The target is an SMI1/KNR4 family protein from Ottowia.

Target sequence: MTSPTLQSLIERLNQAPFILPNEQVIWAPRRATPEAIAQVENALGQPIAGALREFLLLRGGGGLKSLPLSGIDPLHPLARNRGSILGDTLHWRAHGMPGRYIAIQRDAADQAPLCLDAQGGSEPPVIRWASGQAQPVASGFIDFYAASLEPVFRQAGI

Starting minibinder sequence: SKEKEKKIKNIENFMKRYYKFKKSGDEEDDDFLGSSPEFIKLNFIEALLYLLDKENDPDIILLVIKYIIEILQ

A model of the two together, with the target as the first chain:
Amino acid sequence: MTSPTLQSLIERLNQAPFILPNEQVIWAPRRATPEAIAQVENALGQPIAGALREFLLLRGGGGLKSLPLSGIDPLHPLARNRGSILGDTLHWRAHGMPGRYIAIQRDAADQAPLCLDAQGGSEPPVIRWASGQAQPVASGFIDFYAASLEPVFRQAGI
Amino acid sequence: SKEKEKKIKNIENFMKRYYKFKKSGDEEDDDFLGSSPEFIKLNFIEALLYLLDKENDPDIILLVIKYIIEILQ
Repeated sequence: MTSPTLQSLIERLNQAPFILPNEQVIWAPRRATPEAIAQVENALGQPIAGALREFLLLRGGGGLKSLPLSGIDPLHPLARNRGSILGDTLHWRAHGMPGRYIAIQRDAADQAPLCLDAQGGSEPPVIRWASGQAQPVASGFIDFYAASLEPVFRQAGI
Repeated sequence: SKEKEKKIKNIENFMKRYYKFKKSGDEEDDDFLGSSPEFIKLNFIEALLYLLDKENDPDIILLVIKYIIEILQ
């Protein structure tokens, strides 16, 4: 079951390109499936839980072009390309990120990707992995996403 | 009305983004799981269809339909 709050954020975000000409929203080509998510979980050795899971089921990945989130393509769930959760997470693991973190950002300023802490419970917190440390960002994915979209919503008057 | 003119201007500004995309050709954005130019084109259509579903003004509806047809060509 999808969260009504996440769904409302997505619906509001979809309005922004028609109000703000410099804002673009591009969703992943396909929604993730529970089976595809399970394959990525097995490959990472970590659960994909909370509102991120619901986001993947609703849209698969992507979003605001200035903040595109890593995703899962159900036709190629274990693809290691840029923009896939598996590929992005393994990339940052190869650069020292602990295995408990799941990257949701393919490119990061100062090599400091946004991640979920998969060991943080049923609603994993969002952190930024930077310089060997986890910097807290939000207590969960919905709080993170709402905060990230707030400047766009405010500028658009929605 | 002033509200209607603003909506039309916003839709036209949205279409400018499509024209910029179309002009750039095969440029890809790795942030979207390697989405093809054809899929990015369909994203523009999906956004216009979402707008069409919520709009009741017949002049705006016709404008959006015109743009969807243009993208499909």

All structures and binding changes here are computed predictions, unconfirmed by measurement.

## Candidate 1

Is the p.Phe39Tyr variant predicted to bind more strongly than the template, the best binder so far?

Prediction: No, it appears comparable. In the binder's second helix, tyrosine keeps phenylalanine's packing against target Ala28 and Pro29. It adds a hydrogen bond to the Ala28 backbone, to no evident advantage.

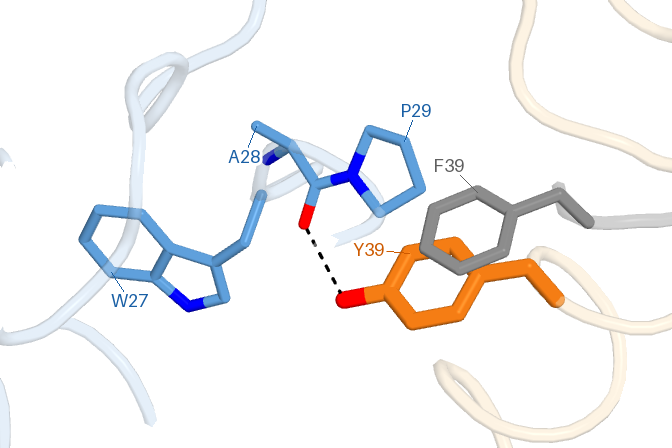
p.Phe39Tyr beside target Trp27, Ala28 and Pro29, with the old side chain gray, the new orange and the target blue. Dashes in these pictures mark polar contacts in a single prediction; the text follows the consensus of the predictions, so the two can differ.

## Candidate 2

Would p.Arg17Met/p.Asn43Val be preferred over the template?

Prediction: No, the template binds better. Binder Arg17 (first helix) and Asn43 (second helix) hydrogen-bond to the backbone of target Pro21 and Trp27, respectively. Neither replacement side chain can do that, but the variant cannot be placed reliably, so the cause is uncertain.

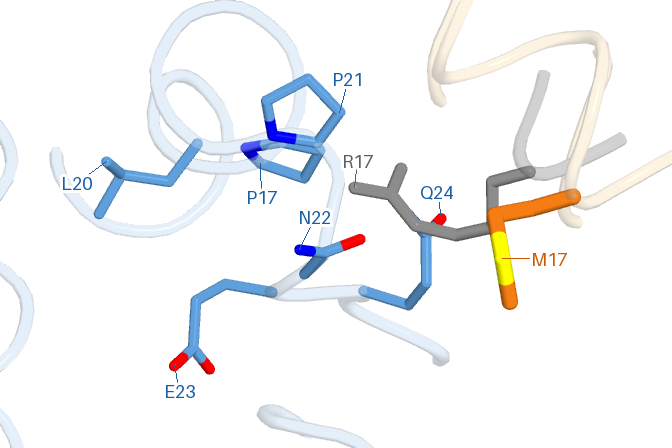
p.Arg17Met near target Pro21 and Gln24.

## Candidate 3

Suppose p.Asp30Gln were introduced. What would happen to binding?

Prediction: Probably little change. Asp30, in the binder's loop, only grazes target Arg82 and Arg106, so its charge may matter little. The variant's pose is uncertain.

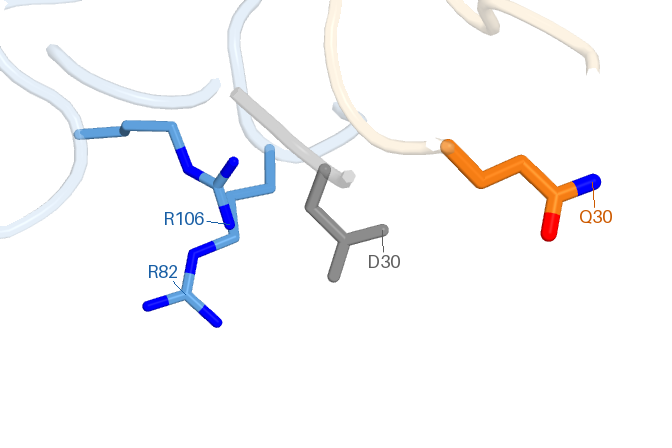
p.Asp30Gln, laid onto the template's pose, near target Arg82 and Arg106.

## Candidate 4

Does p.Phe14Lys/p.Asp30Leu leave binding increased, decreased or unchanged?

Prediction: Decreased. Phe14, in the binder's first helix, rests against target Pro17 and Phe18, a nonpolar surface ill suited to lysine's charge. That is a plausible cause, but Leu30 may contribute, and no dependable pose emerges.

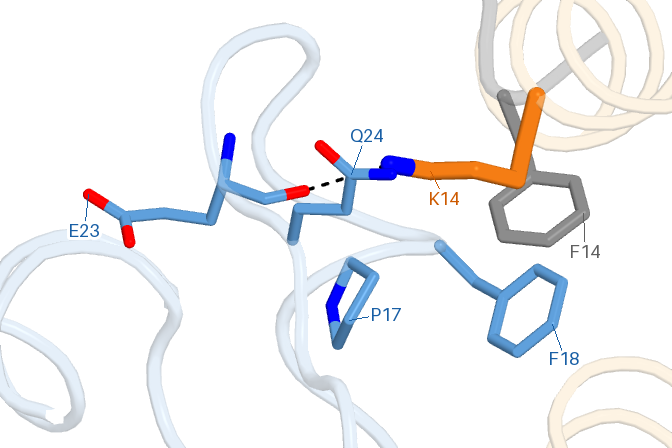
p.Phe14Lys near target Pro17 and Phe18.

## Candidate 5

Is p.Phe44Leu/p.Ala47Leu expected to increase affinity?

Prediction: No, no change is expected. Both sit in the binder's second helix, where neither residue at 44 holds a target contact. Leu47 keeps alanine's contact with target Phe18 and also reaches Asn14, yet the pair brings no net gain.

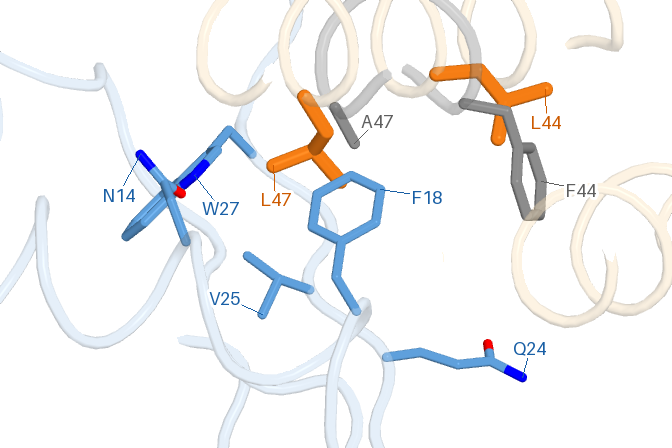
p.Phe44Leu/p.Ala47Leu with target Asn14, Phe18 and Val25.

## Candidate 6

Is the p.Asp29Gly/p.Ser35Asn/p.Ser36Thr/p.Phe39Asp variant predicted to bind more strongly?

Prediction: Yes, far more strongly, and it becomes the template. In the binder's loop, Gly29 gives up a salt bridge to target Lys65, Asn35 brushes target residues 26–29, and position 36 remains uninvolved. Asp39 keeps target Pro29 but releases Ala28.

The gain may lie elsewhere: binder Phe32 now packs against target Leu69, and binder Leu33 forms a backbone-to-backbone hydrogen bond with target Arg82. The loop seems to settle better, though no single mutation can be credited.

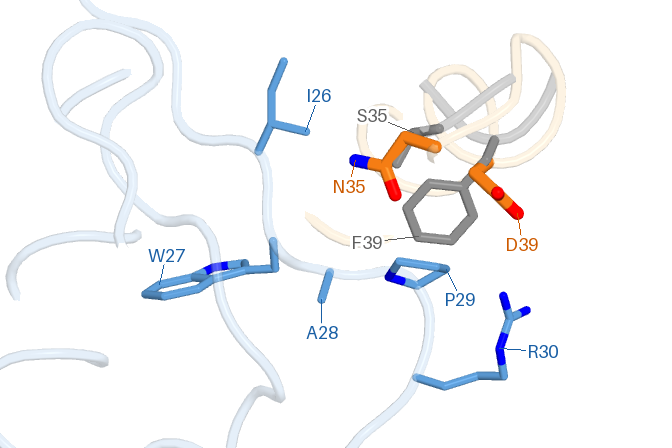
p.Ser35Asn and p.Phe39Asp beside target Ile26 through Arg30.

## Candidate 7

Would p.Leu33His/p.Glu46Gln be preferred over the template?

Prediction: No, the template binds better. Binder Leu33 nestles against target Ala28, Gly71, Gly83 and Ser84. Histidine hydrogen-bonds to the target backbone at Gly62, Leu69 and Gly83 but loses the Arg82 bond. In the second helix, neutral Gln46 forfeits the salt bridge to target Arg59. Either loss could outweigh the new bonds.

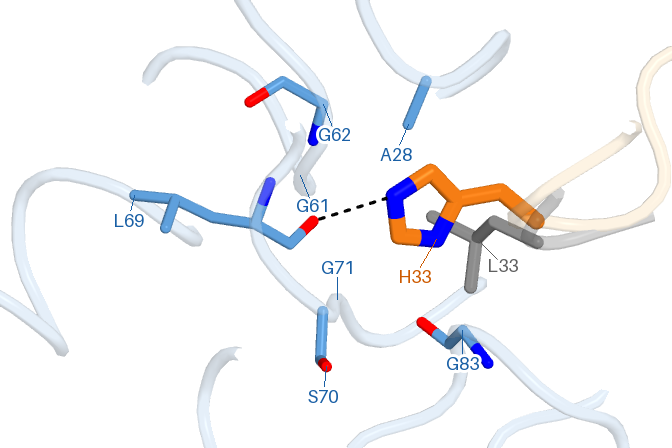
p.Leu33His among target Ala28, Gly62, Leu69 and Gly83.

## Candidate 8

Suppose p.Phe32Gly/p.Leu33Pro were introduced. What would happen to binding?

Prediction: It would probably weaken greatly. Glycine removes the ring that lies against target Pro68, Leu69 and Gly83. Proline, which lacks a backbone NH and restricts the loop's shape, loses the bond to target Arg82. Together they probably undo the loop's fit.

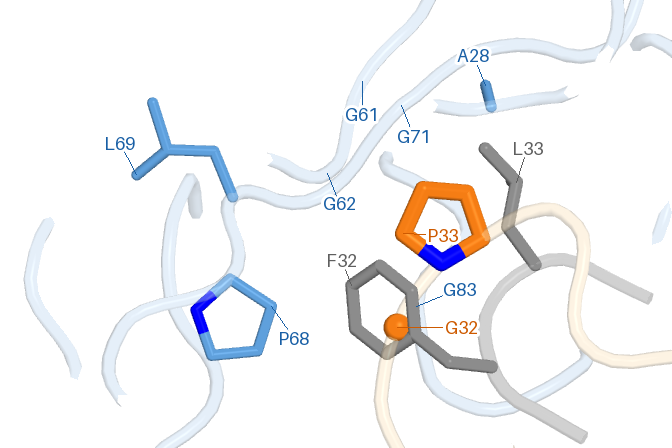
p.Phe32Gly/p.Leu33Pro near target Ala28, Pro68, Leu69 and Gly83.

## Candidate 9

Does p.Arg17Tyr/p.Asp39Glu leave binding increased, decreased or unchanged?

Prediction: Sharply decreased. Tyr17 keeps the hydrogen bond to target Pro21 but not Pro17, while the longer Glu39 gains a salt bridge to target Arg30. Meanwhile, binder Phe32 leaves target Leu69, and binder Leu33 leaves Ala28 and Gly71. This disturbance of the loop may explain the drop.

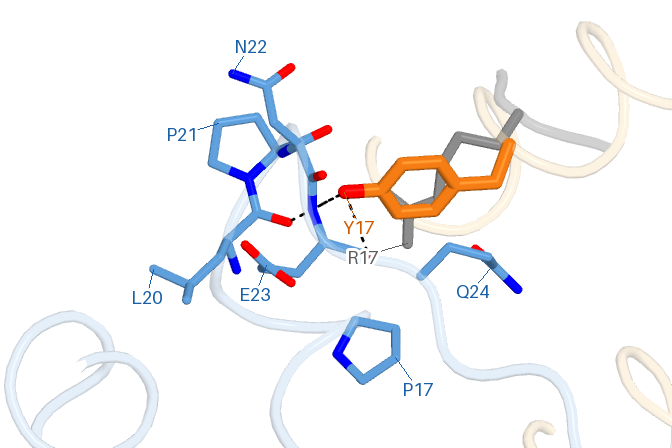
p.Arg17Tyr beside target Pro17, Pro21 and Gln24.

## Candidate 10

Is p.Asn35Met expected to increase affinity?

Prediction: Yes, an increase is expected, and this becomes the template. Where the loop's asparagine only skims the target, methionine packs against Ile26 and Pro29. A flexible, nonpolar side chain probably fits these hydrophobic neighbours better.

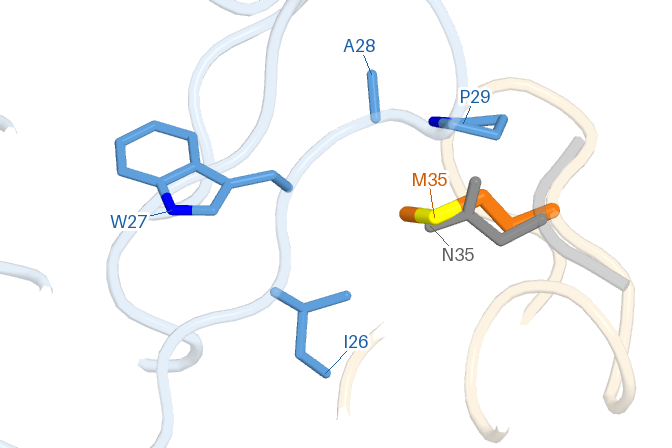
p.Asn35Met beside target Ile26 and Pro29.

## Candidate 11

Is the p.Lys23Ala/p.Leu51Ala variant predicted to bind more strongly?

Prediction: No, it appears comparable. Position 23, in the binder's first helix, makes no lasting contact either way. In the second helix, Ala51 still touches target Phe18, so leucine's bulk seems dispensable.

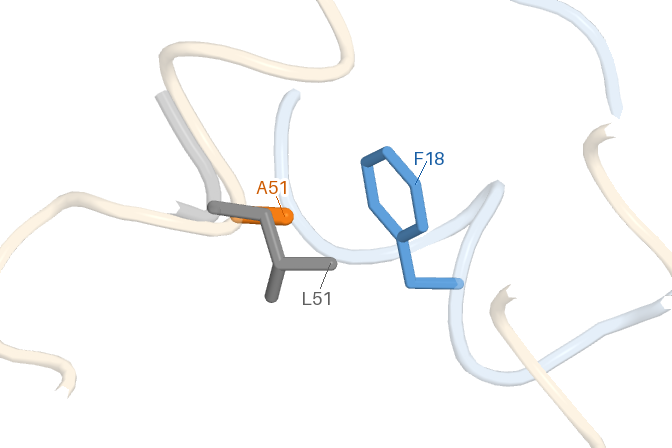
p.Leu51Ala beside target Phe18.

## Candidate 12

Would p.Asn43Ala be preferred over the template?

Prediction: No, neither binds better. Alanine loses the hydrogen bond to the backbone of target Trp27 and most of the contact with Ile26. That bond may do little more than replace one to water.

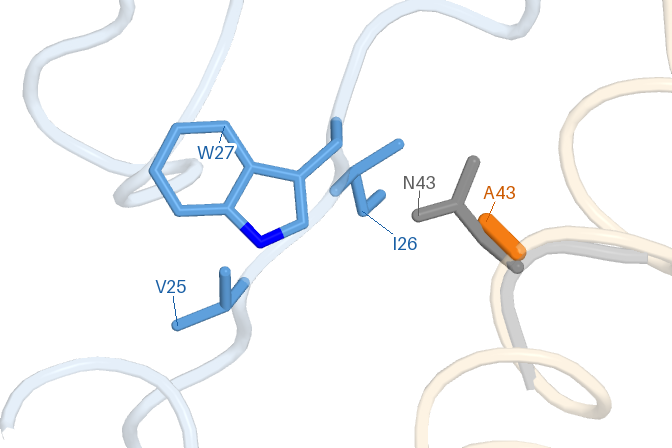
p.Asn43Ala beside target Val25, Ile26 and Trp27.

## Candidate 13

Suppose p.Arg17Tyr were introduced alone. What would happen to binding?

Prediction: Probably little change. Tyrosine trades a hydrogen bond with target Pro17 for one with Asn22, keeps the Pro21 bond and packs against Gln24. This suggests that candidate 9's drop involves Glu39, alone or in combination, although the template has since changed.

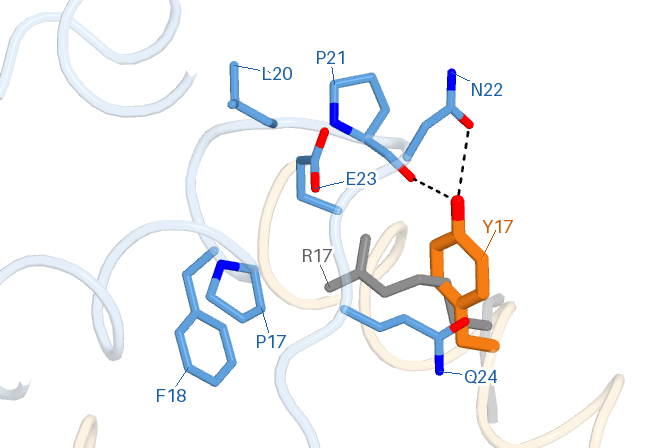
p.Arg17Tyr beside target Pro17, Pro21, Asn22 and Gln24.

## Candidate 14

Does p.Met35Trp leave binding increased, decreased or unchanged?

Prediction: Decreased. Tryptophan retains target Ile26 and Pro29 and adds Trp27, Ala28 and Gly62, but binder Leu33 loses contact with target Ile72. The large, rigid ring may crowd the loop despite touching more of the target.

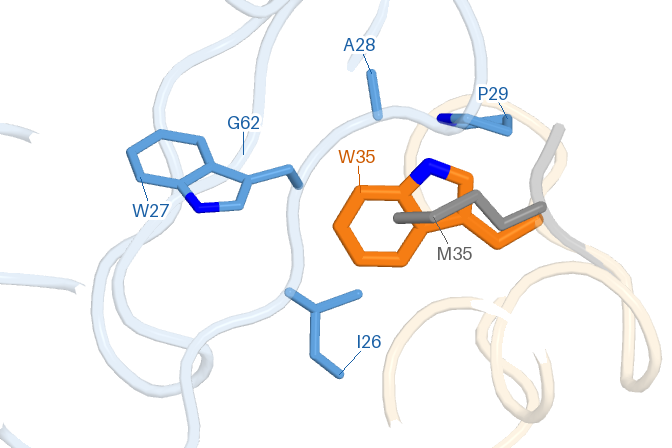
p.Met35Trp against target Ile26 through Pro29 and Gly62.

## Candidate 15

Is p.Asn10Val/p.Phe32Ser/p.Leu33Thr/p.Ala47Tyr expected to increase affinity?

Prediction: No, a large decrease is expected. In the first helix, Val10 loses asparagine's hydrogen bond to the target Phe18 backbone. The smaller, polar Ser32 and Thr33 surrender most of the loop's packing. Tyr47 hydrogen-bonds to target Asn14 and Trp27, but binder Phe14, Leu48 and Tyr50 each lose contact in that region. The loop damage echoes candidate 8, though any of these mutations could contribute.

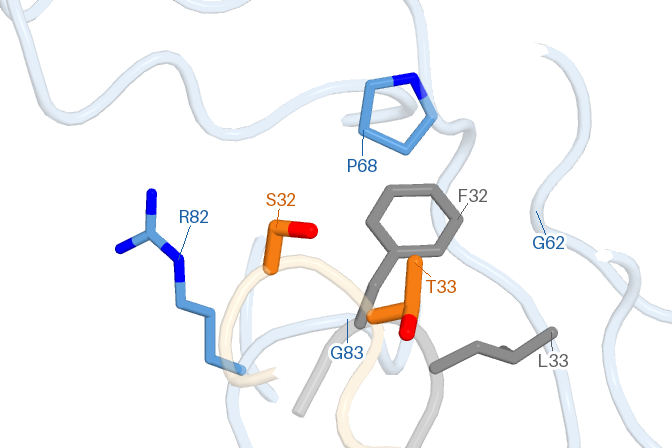
p.Phe32Ser/p.Leu33Thr near target Pro68, Arg82 and Gly83, with the old binder laid onto the new pose.

## Candidate 16

Is the p.Ala47Leu/p.Tyr50Ile variant predicted to bind more strongly?

Prediction: Yes, it appears to, and it becomes the template. Leu47 extends from target Phe18 to Asn14 and Val25, while Ile50, a helical turn away, keeps tyrosine's contact with Asn14. Binder Asn43 gains a hydrogen bond to the target Val25 backbone. Snugger packing is plausible, but Leu47 brought no gain in candidate 5, so its partner or the newer template may matter.

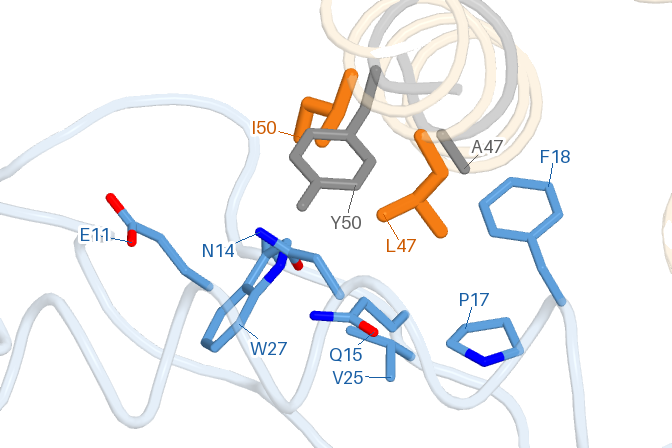
p.Ala47Leu/p.Tyr50Ile beside target Asn14, Phe18 and Val25.

## Candidate 17

Would p.Arg17Trp/p.Glu46Asn be preferred over the template?

Prediction: No, the template binds better. Trp17 lies along target Pro21 through Gln24 without arginine's hydrogen bonds, and Asn46 loses the salt bridge to target Arg59. Binder Asn10 also loses its bond to target Phe18, and binder Ile50 leaves Asn14. Either mutation could be responsible.

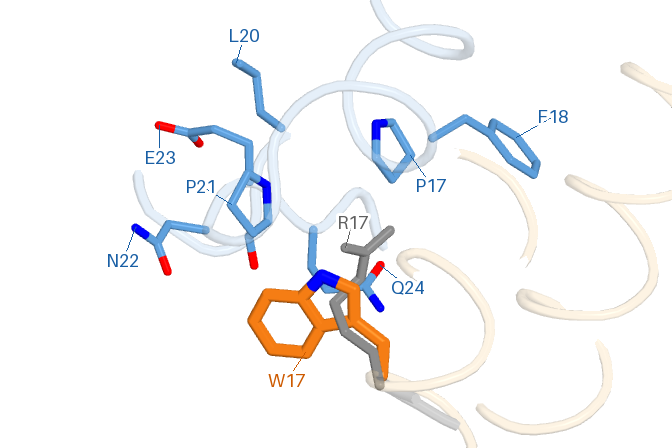
p.Arg17Trp beside target Pro17 and Pro21 through Gln24.

## What does this target want from a binder?

The best design is candidate 16, predicted to bind far better than the starting minibinder, with a confidently modelled interface. It carries p.Asp29Gly/p.Ser35Asn/p.Ser36Thr/p.Phe39Asp, followed by p.Asn35Met and p.Ala47Leu/p.Tyr50Ile.

Final sequence: SKEKEKKIKNIENFMKRYYKFKKSGDEEGDDFLGMTPEDIKLNFIELLLILLDKENDPDIILLVIKYIIEILQ

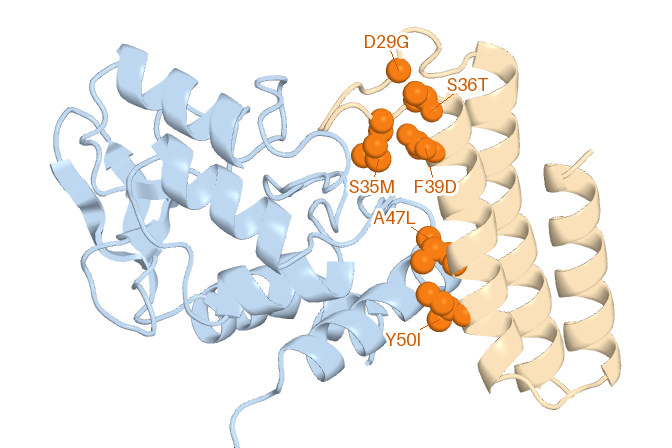
The final complex, with the target pale blue, the binder pale orange and side chains differing from the start as orange spheres.

The predictions favor a well-seated binder loop: aromatic Phe32 against target Pro68 and Leu69, aliphatic Leu33 against Ala28 and Gly71 with its backbone bonded to Arg82, and flexible Met35 against Ile26 and Pro29. They also favor nonpolar cover around target Phe18 and Asn14, supplied by binder Phe14, Leu47, Leu48 and Ile50.

Among the binder's polar residues, they support keeping Asn10, a hydrogen-bond donor such as arginine or tyrosine at 17, and Glu46 opposite target Arg59, though each is lost only alongside other mutations. Positions 43 and 51 tolerate alanine.

They disfavor tryptophan at 35 and, judging from combined mutations, small or polar residues at 32 and 33, proline at 33, lysine at 14 and glutamate at 39. Extra hydrogen bonds or salt bridges bring no predicted benefit in the candidates that also disturb the loop's fit.